Editing a nanobody against a HEPN domain protein

The target was a HEPN domain-containing protein from Bacillaceae, possibly a single domain of it. The site combined a loop near the N-terminus with a largely acidic helical stretch near the C-terminus.

Target sequence: MVEDVKTYSERFNNLESRLYDLENHYVSQLYEKSVIDLNPKELDMCRGYRVLCHAEVESYLEDRALELLNHSRSNWFHHKKINTSLLSLFAHYKFLDNPVINGYEEVGEGNNNRKYMKLDEKIGKICADFKEEKIKMNHGLKQKNLINLLVPLGIDVFELDTAWLSTMDSFGSRRGETAHTSVQTQQPIDLTTEKSDLEIIKHGLKELDELIDNLLED

Starting nanobody: QVQLVETGGGLVQPGGSLRLSCTASGFTFSDYYMNWVRQAPGKGLEWLSRISGSRAIKKYADSVKGRFTISRDNAKNTLYLQMNSLQPDDTAVYFCARQLRRTSPDDLSGLSWGQGTQVTVSS

Computed backbone of the complex, before any changes:
Amino acid sequence: MVEDVKTYSERFNNLESRLYDLENHYVSQLYEKSVIDLNPKELDMCRGYRVLCHAEVESYLEDRALELLNHSRSNWFHHKKINTSLLSLFAHYKFLDNPVINGYEEVGEGNNNRKYMKLDEKIGKICADFKEEKIKMNHGLKQKNLINLLVPLGIDVFELDTAWLSTMDSFGSRRGETAHTSVQTQQPIDLTTEKSDLEIIKHGLKELDELIDNLLED
Amino acid sequence: QVQLVETGGGLVQPGGSLRLSCTASGFTFSDYYMNWVRQAPGKGLEWLSRISGSRAIKKYADSVKGRFTISRDNAKNTLYLQMNSLQPDDTAVYFCARQLRRTSPDDLSGLSWGQGTQVTVSS
Repeated sequence: MVEDVKTYSERFNNLESRLYDLENHYVSQLYEKSVIDLNPKELDMCRGYRVLCHAEVESYLEDRALELLNHSRSNWFHHKKINTSLLSLFAHYKFLDNPVINGYEEVGEGNNNRKYMKLDEKIGKICADFKEEKIKMNHGLKQKNLINLLVPLGIDVFELDTAWLSTMDSFGSRRGETAHTSVQTQQPIDLTTEKSDLEIIKHGLKELDELIDNLLED
Repeated sequence: QVQLVETGGGLVQPGGSLRLSCTASGFTFSDYYMNWVRQAPGKGLEWLSRISGSRAIKKYADSVKGRFTISRDNAKNTLYLQMNSLQPDDTAVYFCARQLRRTSPDDLSGLSWGQGTQVTVSS
């Protein structure tokens, strides 16, 4: 058997490995049981599995967005190249807001009252603001989160597979229900459906991983 | 054991069309980027096209852009190359290749090859 390195990112391969480990650690022995036969510990293991898988997918999205941002910043600062993602960030942040002050006259008494920001400083600020405001403040993996994380970086979330986007939304909603209510008031988790949904999620993340890697080649 | 089997080659007149197929087995087809590469008589290998597992990314060499279309059917484990407006310079052995490493399209060292199919463009 030839050992292969899959063509997807190392971060995606790590995600797949983590999801596999979570399945084995929490729920693999529960598939043959009827839901009515699960004891309270086993019900909690299913809930933990859902919450932890959600966290792994969310972390993947945030890490890949950060990687693309850092790559785009590095292209500028090391090579003076503007890639698609950096151009998209310029469009998102309305890069030059004060042309009159910057172009024609000093404002007020003393040069210290007006700060001209060089292009390098503006690019650095845009990248830092996106990292702090969109990546670090991200909480979730629904379509709205994907739009906030990825559209400014040049990924057209609206062209992604509609069934996958719907599955991401329902996955985020079910995680919210699990995290905010007691097991006593919730319907037991159907592991067959959960596994099927996670396979749909992983399949669509492969497309996203390809799009991110394509931008990284830019 | 990994197998890539190309079919659909043959003799065609200039301006004609052919559709090449490559049937894959022995690996999870949808997990891999797939490529077409050709070797003209007396020349080296030329990368032609690449398609990602999800089909979201398709790339073409300048020499075939606009004339060739790569596609795949992941349910049938089959890669395709539709070749239009064929010219005598397109005469070559055409290979289906699996991407083994995350490399640029022009780095052929990251590819695993099939046996090839002959395409001959001649009047």

All structures and effects on binding described here came from computational prediction, not from laboratory measurement. Residues were numbered sequentially along each chain, without an antibody numbering scheme.

At the start, the binder's CDR1 loop lay mainly against target D4 to T7, CDR2 followed the target helix from E207 to E217, and CDR3 reached both regions. Each round applied edits to the current lead, the best binder so far.

1. D31→F + R98→N rendered the binder far less potent in predicted binding. Binder D31 had formed salt bridges with target K6 and K206, and binder R98 with target D4. Neither replacement carried a charge to sustain those pairings. The variant could not be placed reliably on the target, however, and neither edit could be singled out.

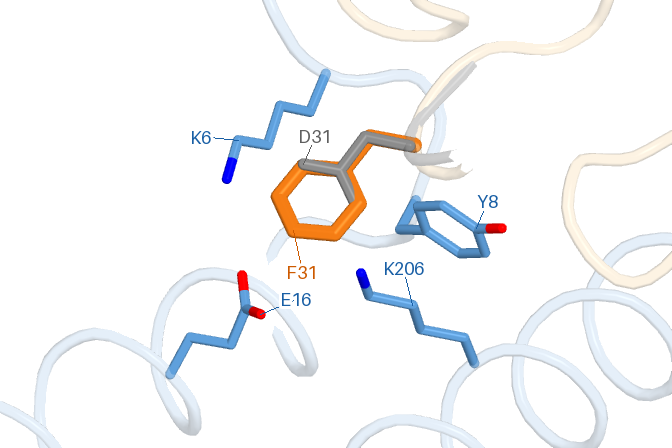
D31→F overlaid on the earlier pose near target K6 and K206, with the old side chain gray, the new one orange and target residues blue. Dashes in these pictures mark polar contacts in a single prediction; some don't hold up in repeat predictions, and the text doesn't count them.

2. The Y32→H variant was predicted to bind about as strongly as the current lead. The tyrosine had hydrogen-bonded to target D4, whereas histidine only grazed target D4 through T7. That bond apparently contributed little, and the starting design stayed in place.

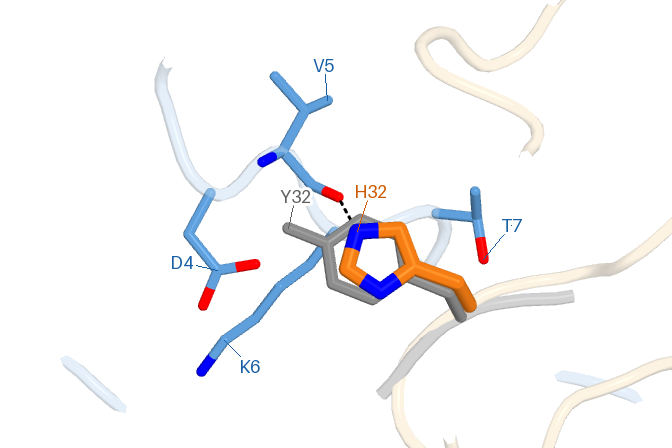
Y32→H beside target D4, V5, K6 and T7.

3. S54→N + R102→Y was worth a look, because it greatly impaired modelled binding. In CDR2, binder S54 had hydrogen-bonded to target E210. In CDR3, binder R102 had rested against target T7, Y8 and S9 and formed a salt bridge with D213. With both loops altered and no dependable model of the complex, the cause remained open.

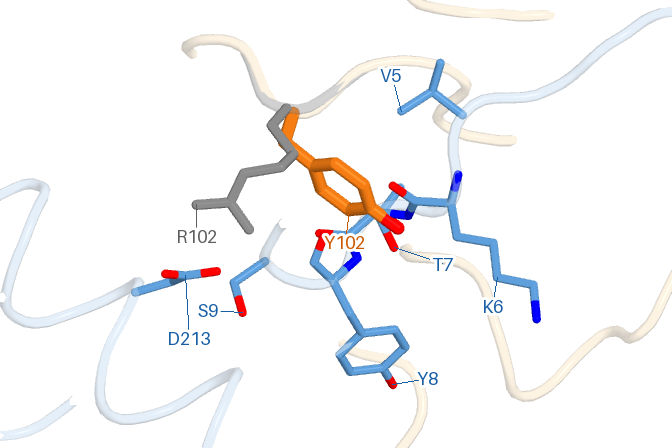
R102→Y overlaid on the earlier pose near target T7, Y8, S9 and D213.

4. Y33→S was evaluated next, and the result was a far looser predicted binder than the current lead. Binder Y33 had spanned the site, touching target T7 in the loop and E210 in the helix. The variant had no trustworthy placement, but this single edit suggested that serine's small hydroxyl side chain could not replace the ring's packing.

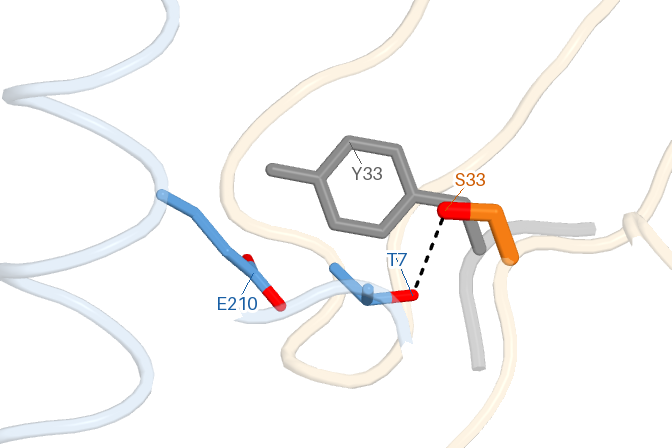
Y33→S with target T7 and E210.

5. S54→T + S104→R rendered the binder more potent in the prediction. Binder T54 kept the hydrogen bonding to target E210 and the contact with E207, and also packed against K206 and E210, plausibly helped by its extra methyl group. Nearby, binder Y33 and G53 gained contacts with target Y8, which binder R102 released. Position 104 in CDR3 had no persistent partner before or after, although a positive charge may have suited the acidic helix. The edits were carried forward together, their separate contributions unknown.

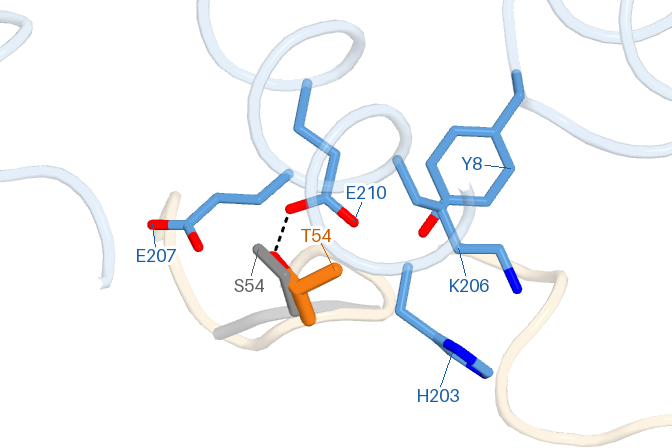
S54→T among target Y8, K206, E207 and E210.

6. The D31→W + T54→K variant was expected to bind far less strongly. It removed the aspartate that paired with target K6 and K206 and the hydroxyl that bonded to target E210. Lysine might seem a natural partner for glutamate, but it may have been too long for this spot. No reliable binding geometry emerged to separate that possibility from the effect of tryptophan's bulk.

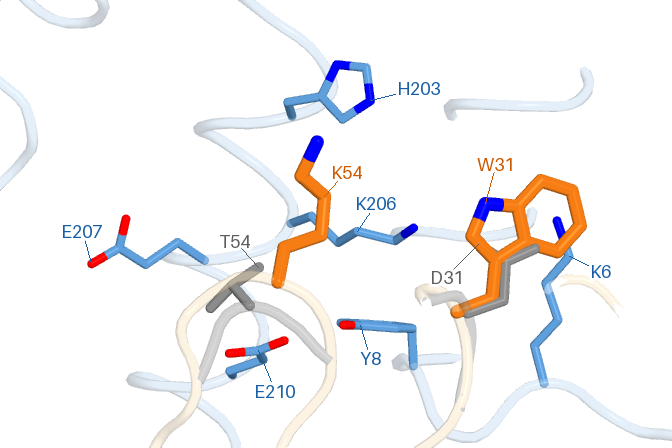
D31→W + T54→K overlaid on the earlier pose near target K6, K206, E207 and E210.

7. T54→Q + I57→R deserved a look, because it sharply reduced computed binding. Binder T54 had bonded to target E210, while binder I57 had lain against target E210 and N214. Longer polar side chains may have crowded CDR2 where it met the helix, though the modelled complex was too uncertain to show this.

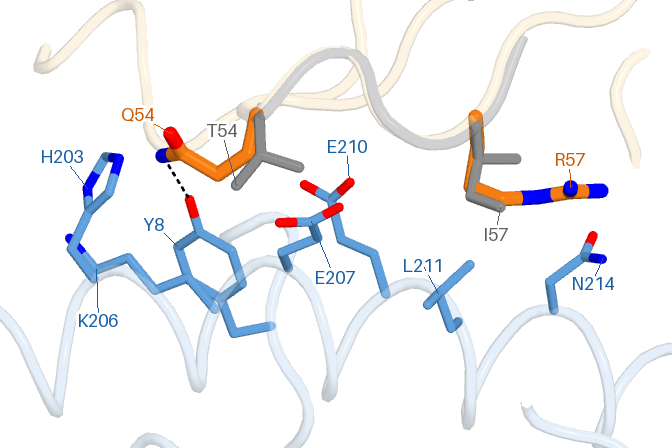
T54→Q + I57→R beside target E207, E210, L211 and N214.

8. It was Y32→H + S52→T that came next, giving a tighter predicted binder than the current lead. Here binder H32 kept the hydrogen bond to target D4 and traded packing against V5 and K6 for a bond to the V5 backbone. Binder T52 engaged target E210 just as serine had. Elsewhere, binder S30, R102 and P105 gained contacts with target K206, Y8 and E217, respectively, while binder I57 lost touch with target E210. The neutral result of round 2 pointed toward threonine or the combination, but S52→T was never tested alone. Both edits were kept.

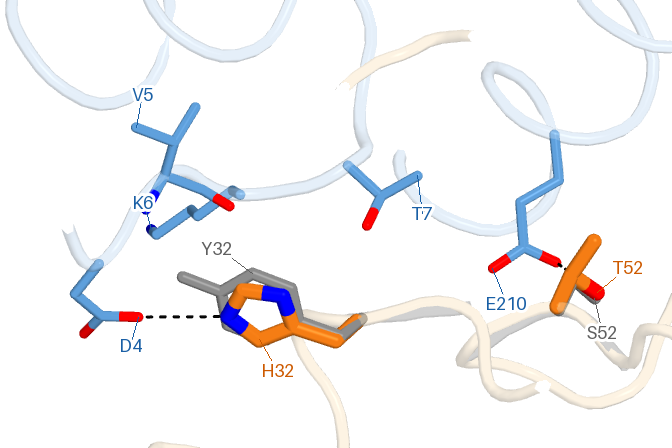
Y32→H + S52→T with target D4, V5 and E210.

9. Y33→Q + A56→R left the binder far less potent, according to the prediction. Binder Q33 still touched target T7 but lost tyrosine's packing against Y8 and E210. In CDR2, position 56 gave up target E207 and reached L211 and the backbone of E159. These new contacts apparently could not offset the losses, which included backbone hydrogen bonds from binder S30 and Q99.

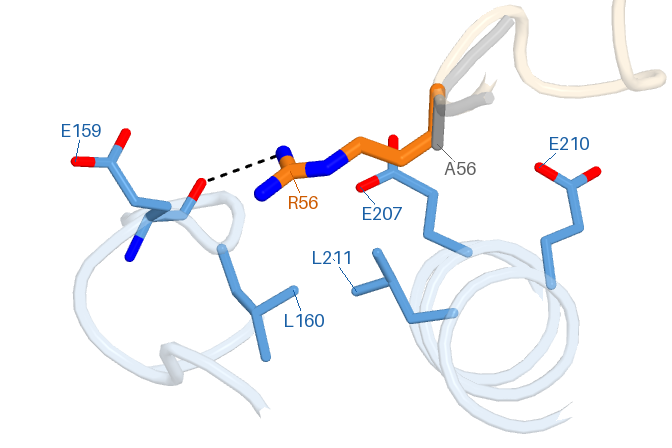
A56→R near target E159, E207 and L211.

10. The D31→Y variant was modelled as binding about as strongly as the current lead, and was not kept. The salt bridges to target K6 and K206 and the backbone bond to T7 gave way to a hydrogen bond with target E16 and packing against E16 and K206. This apparently even trade suggested that losing the charge at binder position 31 did not by itself explain rounds 1 and 6.

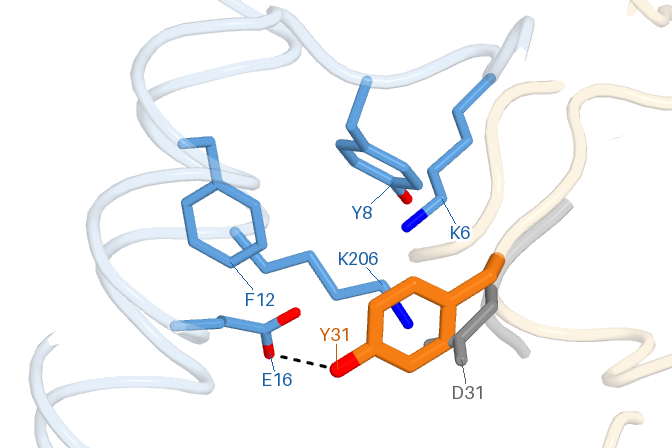
D31→Y among target K6, E16 and K206.

11. R50→N + R102→W merited attention, because it impaired predicted binding. In CDR2, binder R50 had formed a salt bridge with target E217, whereas asparagine found no lasting partner. Binder W102 still leaned on target D213 but lost the salt bridge and the packing against target T7 to S9. Removing a positive charge near target R64 and gaining a bond from binder H32 to target T7 seemed insufficient compensation.

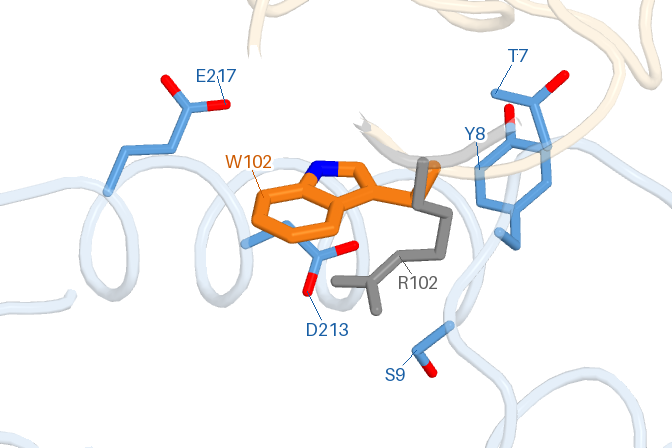
R102→W beside target T7, Y8, S9 and D213.

12. Y33→E + R50→F was evaluated, and the computed binding was far looser than the current lead's. The edits removed the ring against target T7, Y8 and E210 and the salt bridge to target E217. The new glutamate might also have repelled target E210, but no credible bound arrangement was available to check.

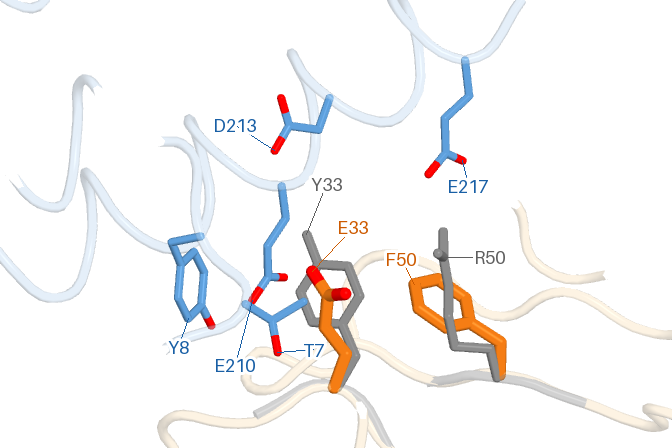
Y33→E + R50→F overlaid on the earlier pose near target T7, Y8, E210 and E217.

13. F27→K + Y33→N rendered the binder less potent in the model. In CDR1, binder F27 had only brushed target D4, and lysine held no stable contact. Binder N33 retained its hold on target T7 and added a side-chain hydrogen bond there, but no longer reached Y8 or E210. Binder S30, Q99 and P105 also lost contacts. The missing ring was again a plausible cause.

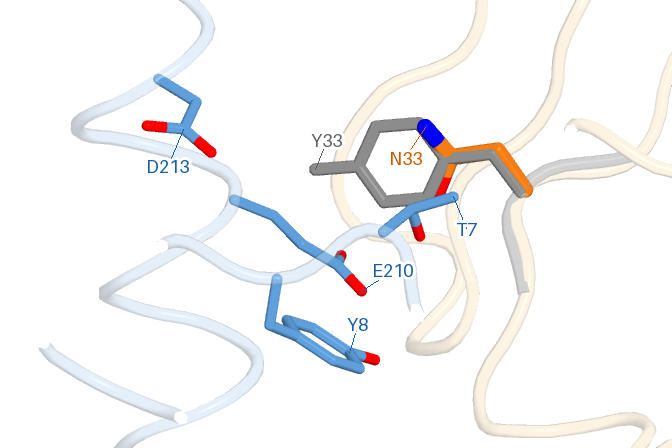
Y33→N with target T7, Y8 and E210.

14. The Y33→K + G53→Y variant was predicted to bind far less strongly. Besides removing the ring at binder position 33, it put a bulky residue where glycine's backbone had hydrogen-bonded to target E210. Crowding was possible, though the variant's position on the target remained unresolved.

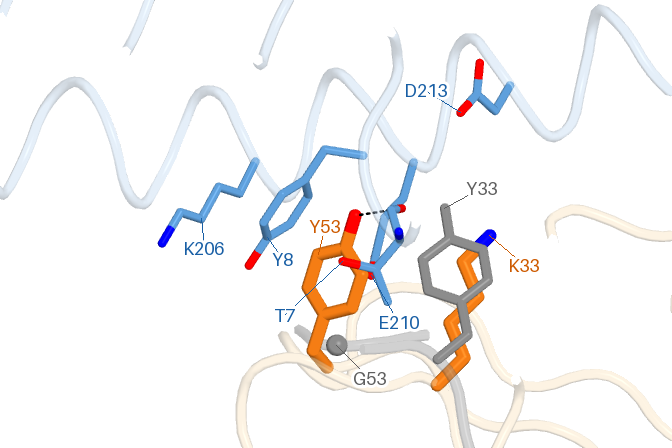
Y33→K + G53→Y near target T7, Y8, K206 and E210.

15. R50→Y + I57→L was worth examining, because it greatly weakened expected binding. Binder Y50 only skimmed target N214 and E217, while binder L57 packed against target L211 and N214 as isoleucine had. The lost salt bridge to target E217 was the likelier explanation, although leucine's different shape could not be excluded.

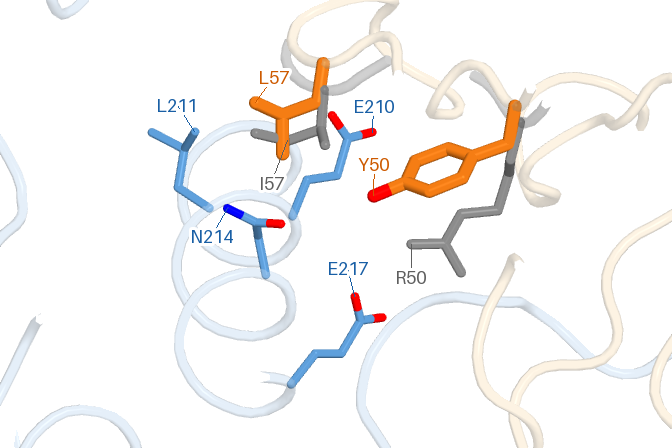
R50→Y + I57→L beside target L211, N214 and E217.

16. It was R102→Y that was evaluated here, and it gave a tighter predicted binder than the current lead. Tyrosine gave up the salt bridge to target D213 and the packing against T7 to S9, but stayed against D213 and hydrogen-bonded to target E217. It also removed the like charge near target R64. Binder H32 gained a bond to target T7 and binder R55 a salt bridge to target E207, while binder S30 and T54 shed contacts. Tryptophan had made no bond to target E217 in round 11, so the hydroxyl may have mattered. The edit was kept, and it suggested that the drop in round 3 reflected S54→N or the earlier sequence context.

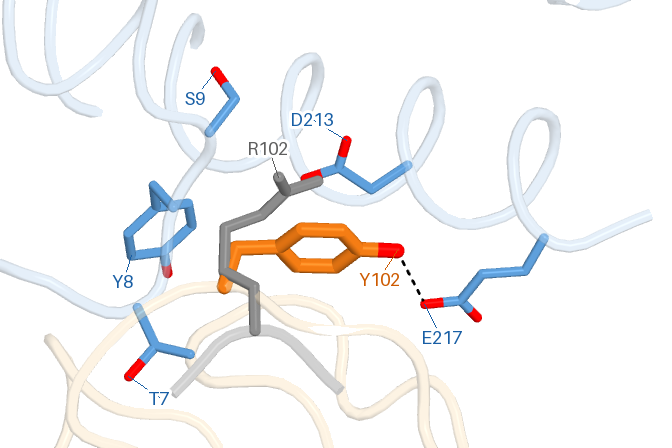
R102→Y near target T7, D213 and E217.

The best design carried Y32→H + S52→T + S54→T + R102→Y + S104→R. It was predicted to bind far better than the starting nanobody, with a confidently modelled interface in which binder R104 now reached target L216 and E217.

Final nanobody: QVQLVETGGGLVQPGGSLRLSCTASGFTFSDHYMNWVRQAPGKGLEWLSRITGTRAIKKYADSVKGRFTISRDNAKNTLYLQMNSLQPDDTAVYFCARQLRYTRPDDLSGLSWGQGTQVTVSS

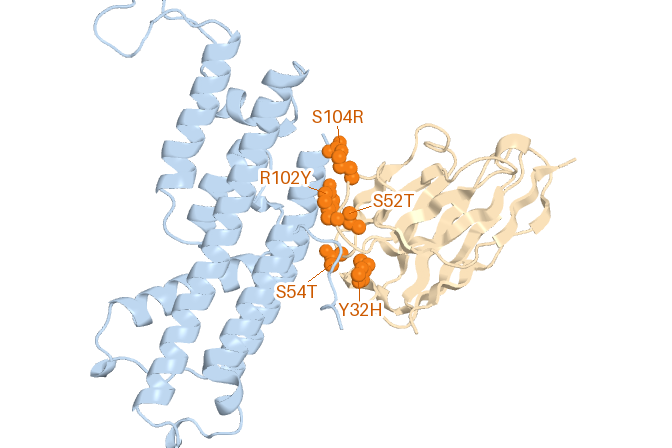
The final complex, with the target pale blue, the binder pale orange and side chains that differ from the start as orange spheres.

The predictions favored a binder that held the target's loop and helix together. Tyrosine at binder position 33 bridged them, and every variant replacing it fared worse. Around target E210, the models preferred compact hydrogen-bonding residues, namely binder T52, G53 and T54, with I57 packing alongside. Binder R50 and K59 paired with target E217, and binder R55 with target E207. At binder position 102, tyrosine was favored over arginine in the final context, while position 31 accepted aspartate or tyrosine and position 32 tyrosine or histidine. Although the evidence came from paired edits, the predictions argued against removing the charge of binder R50 or putting long or bulky side chains at positions 53 and 54, even when their charge seemed to suit the acidic helix.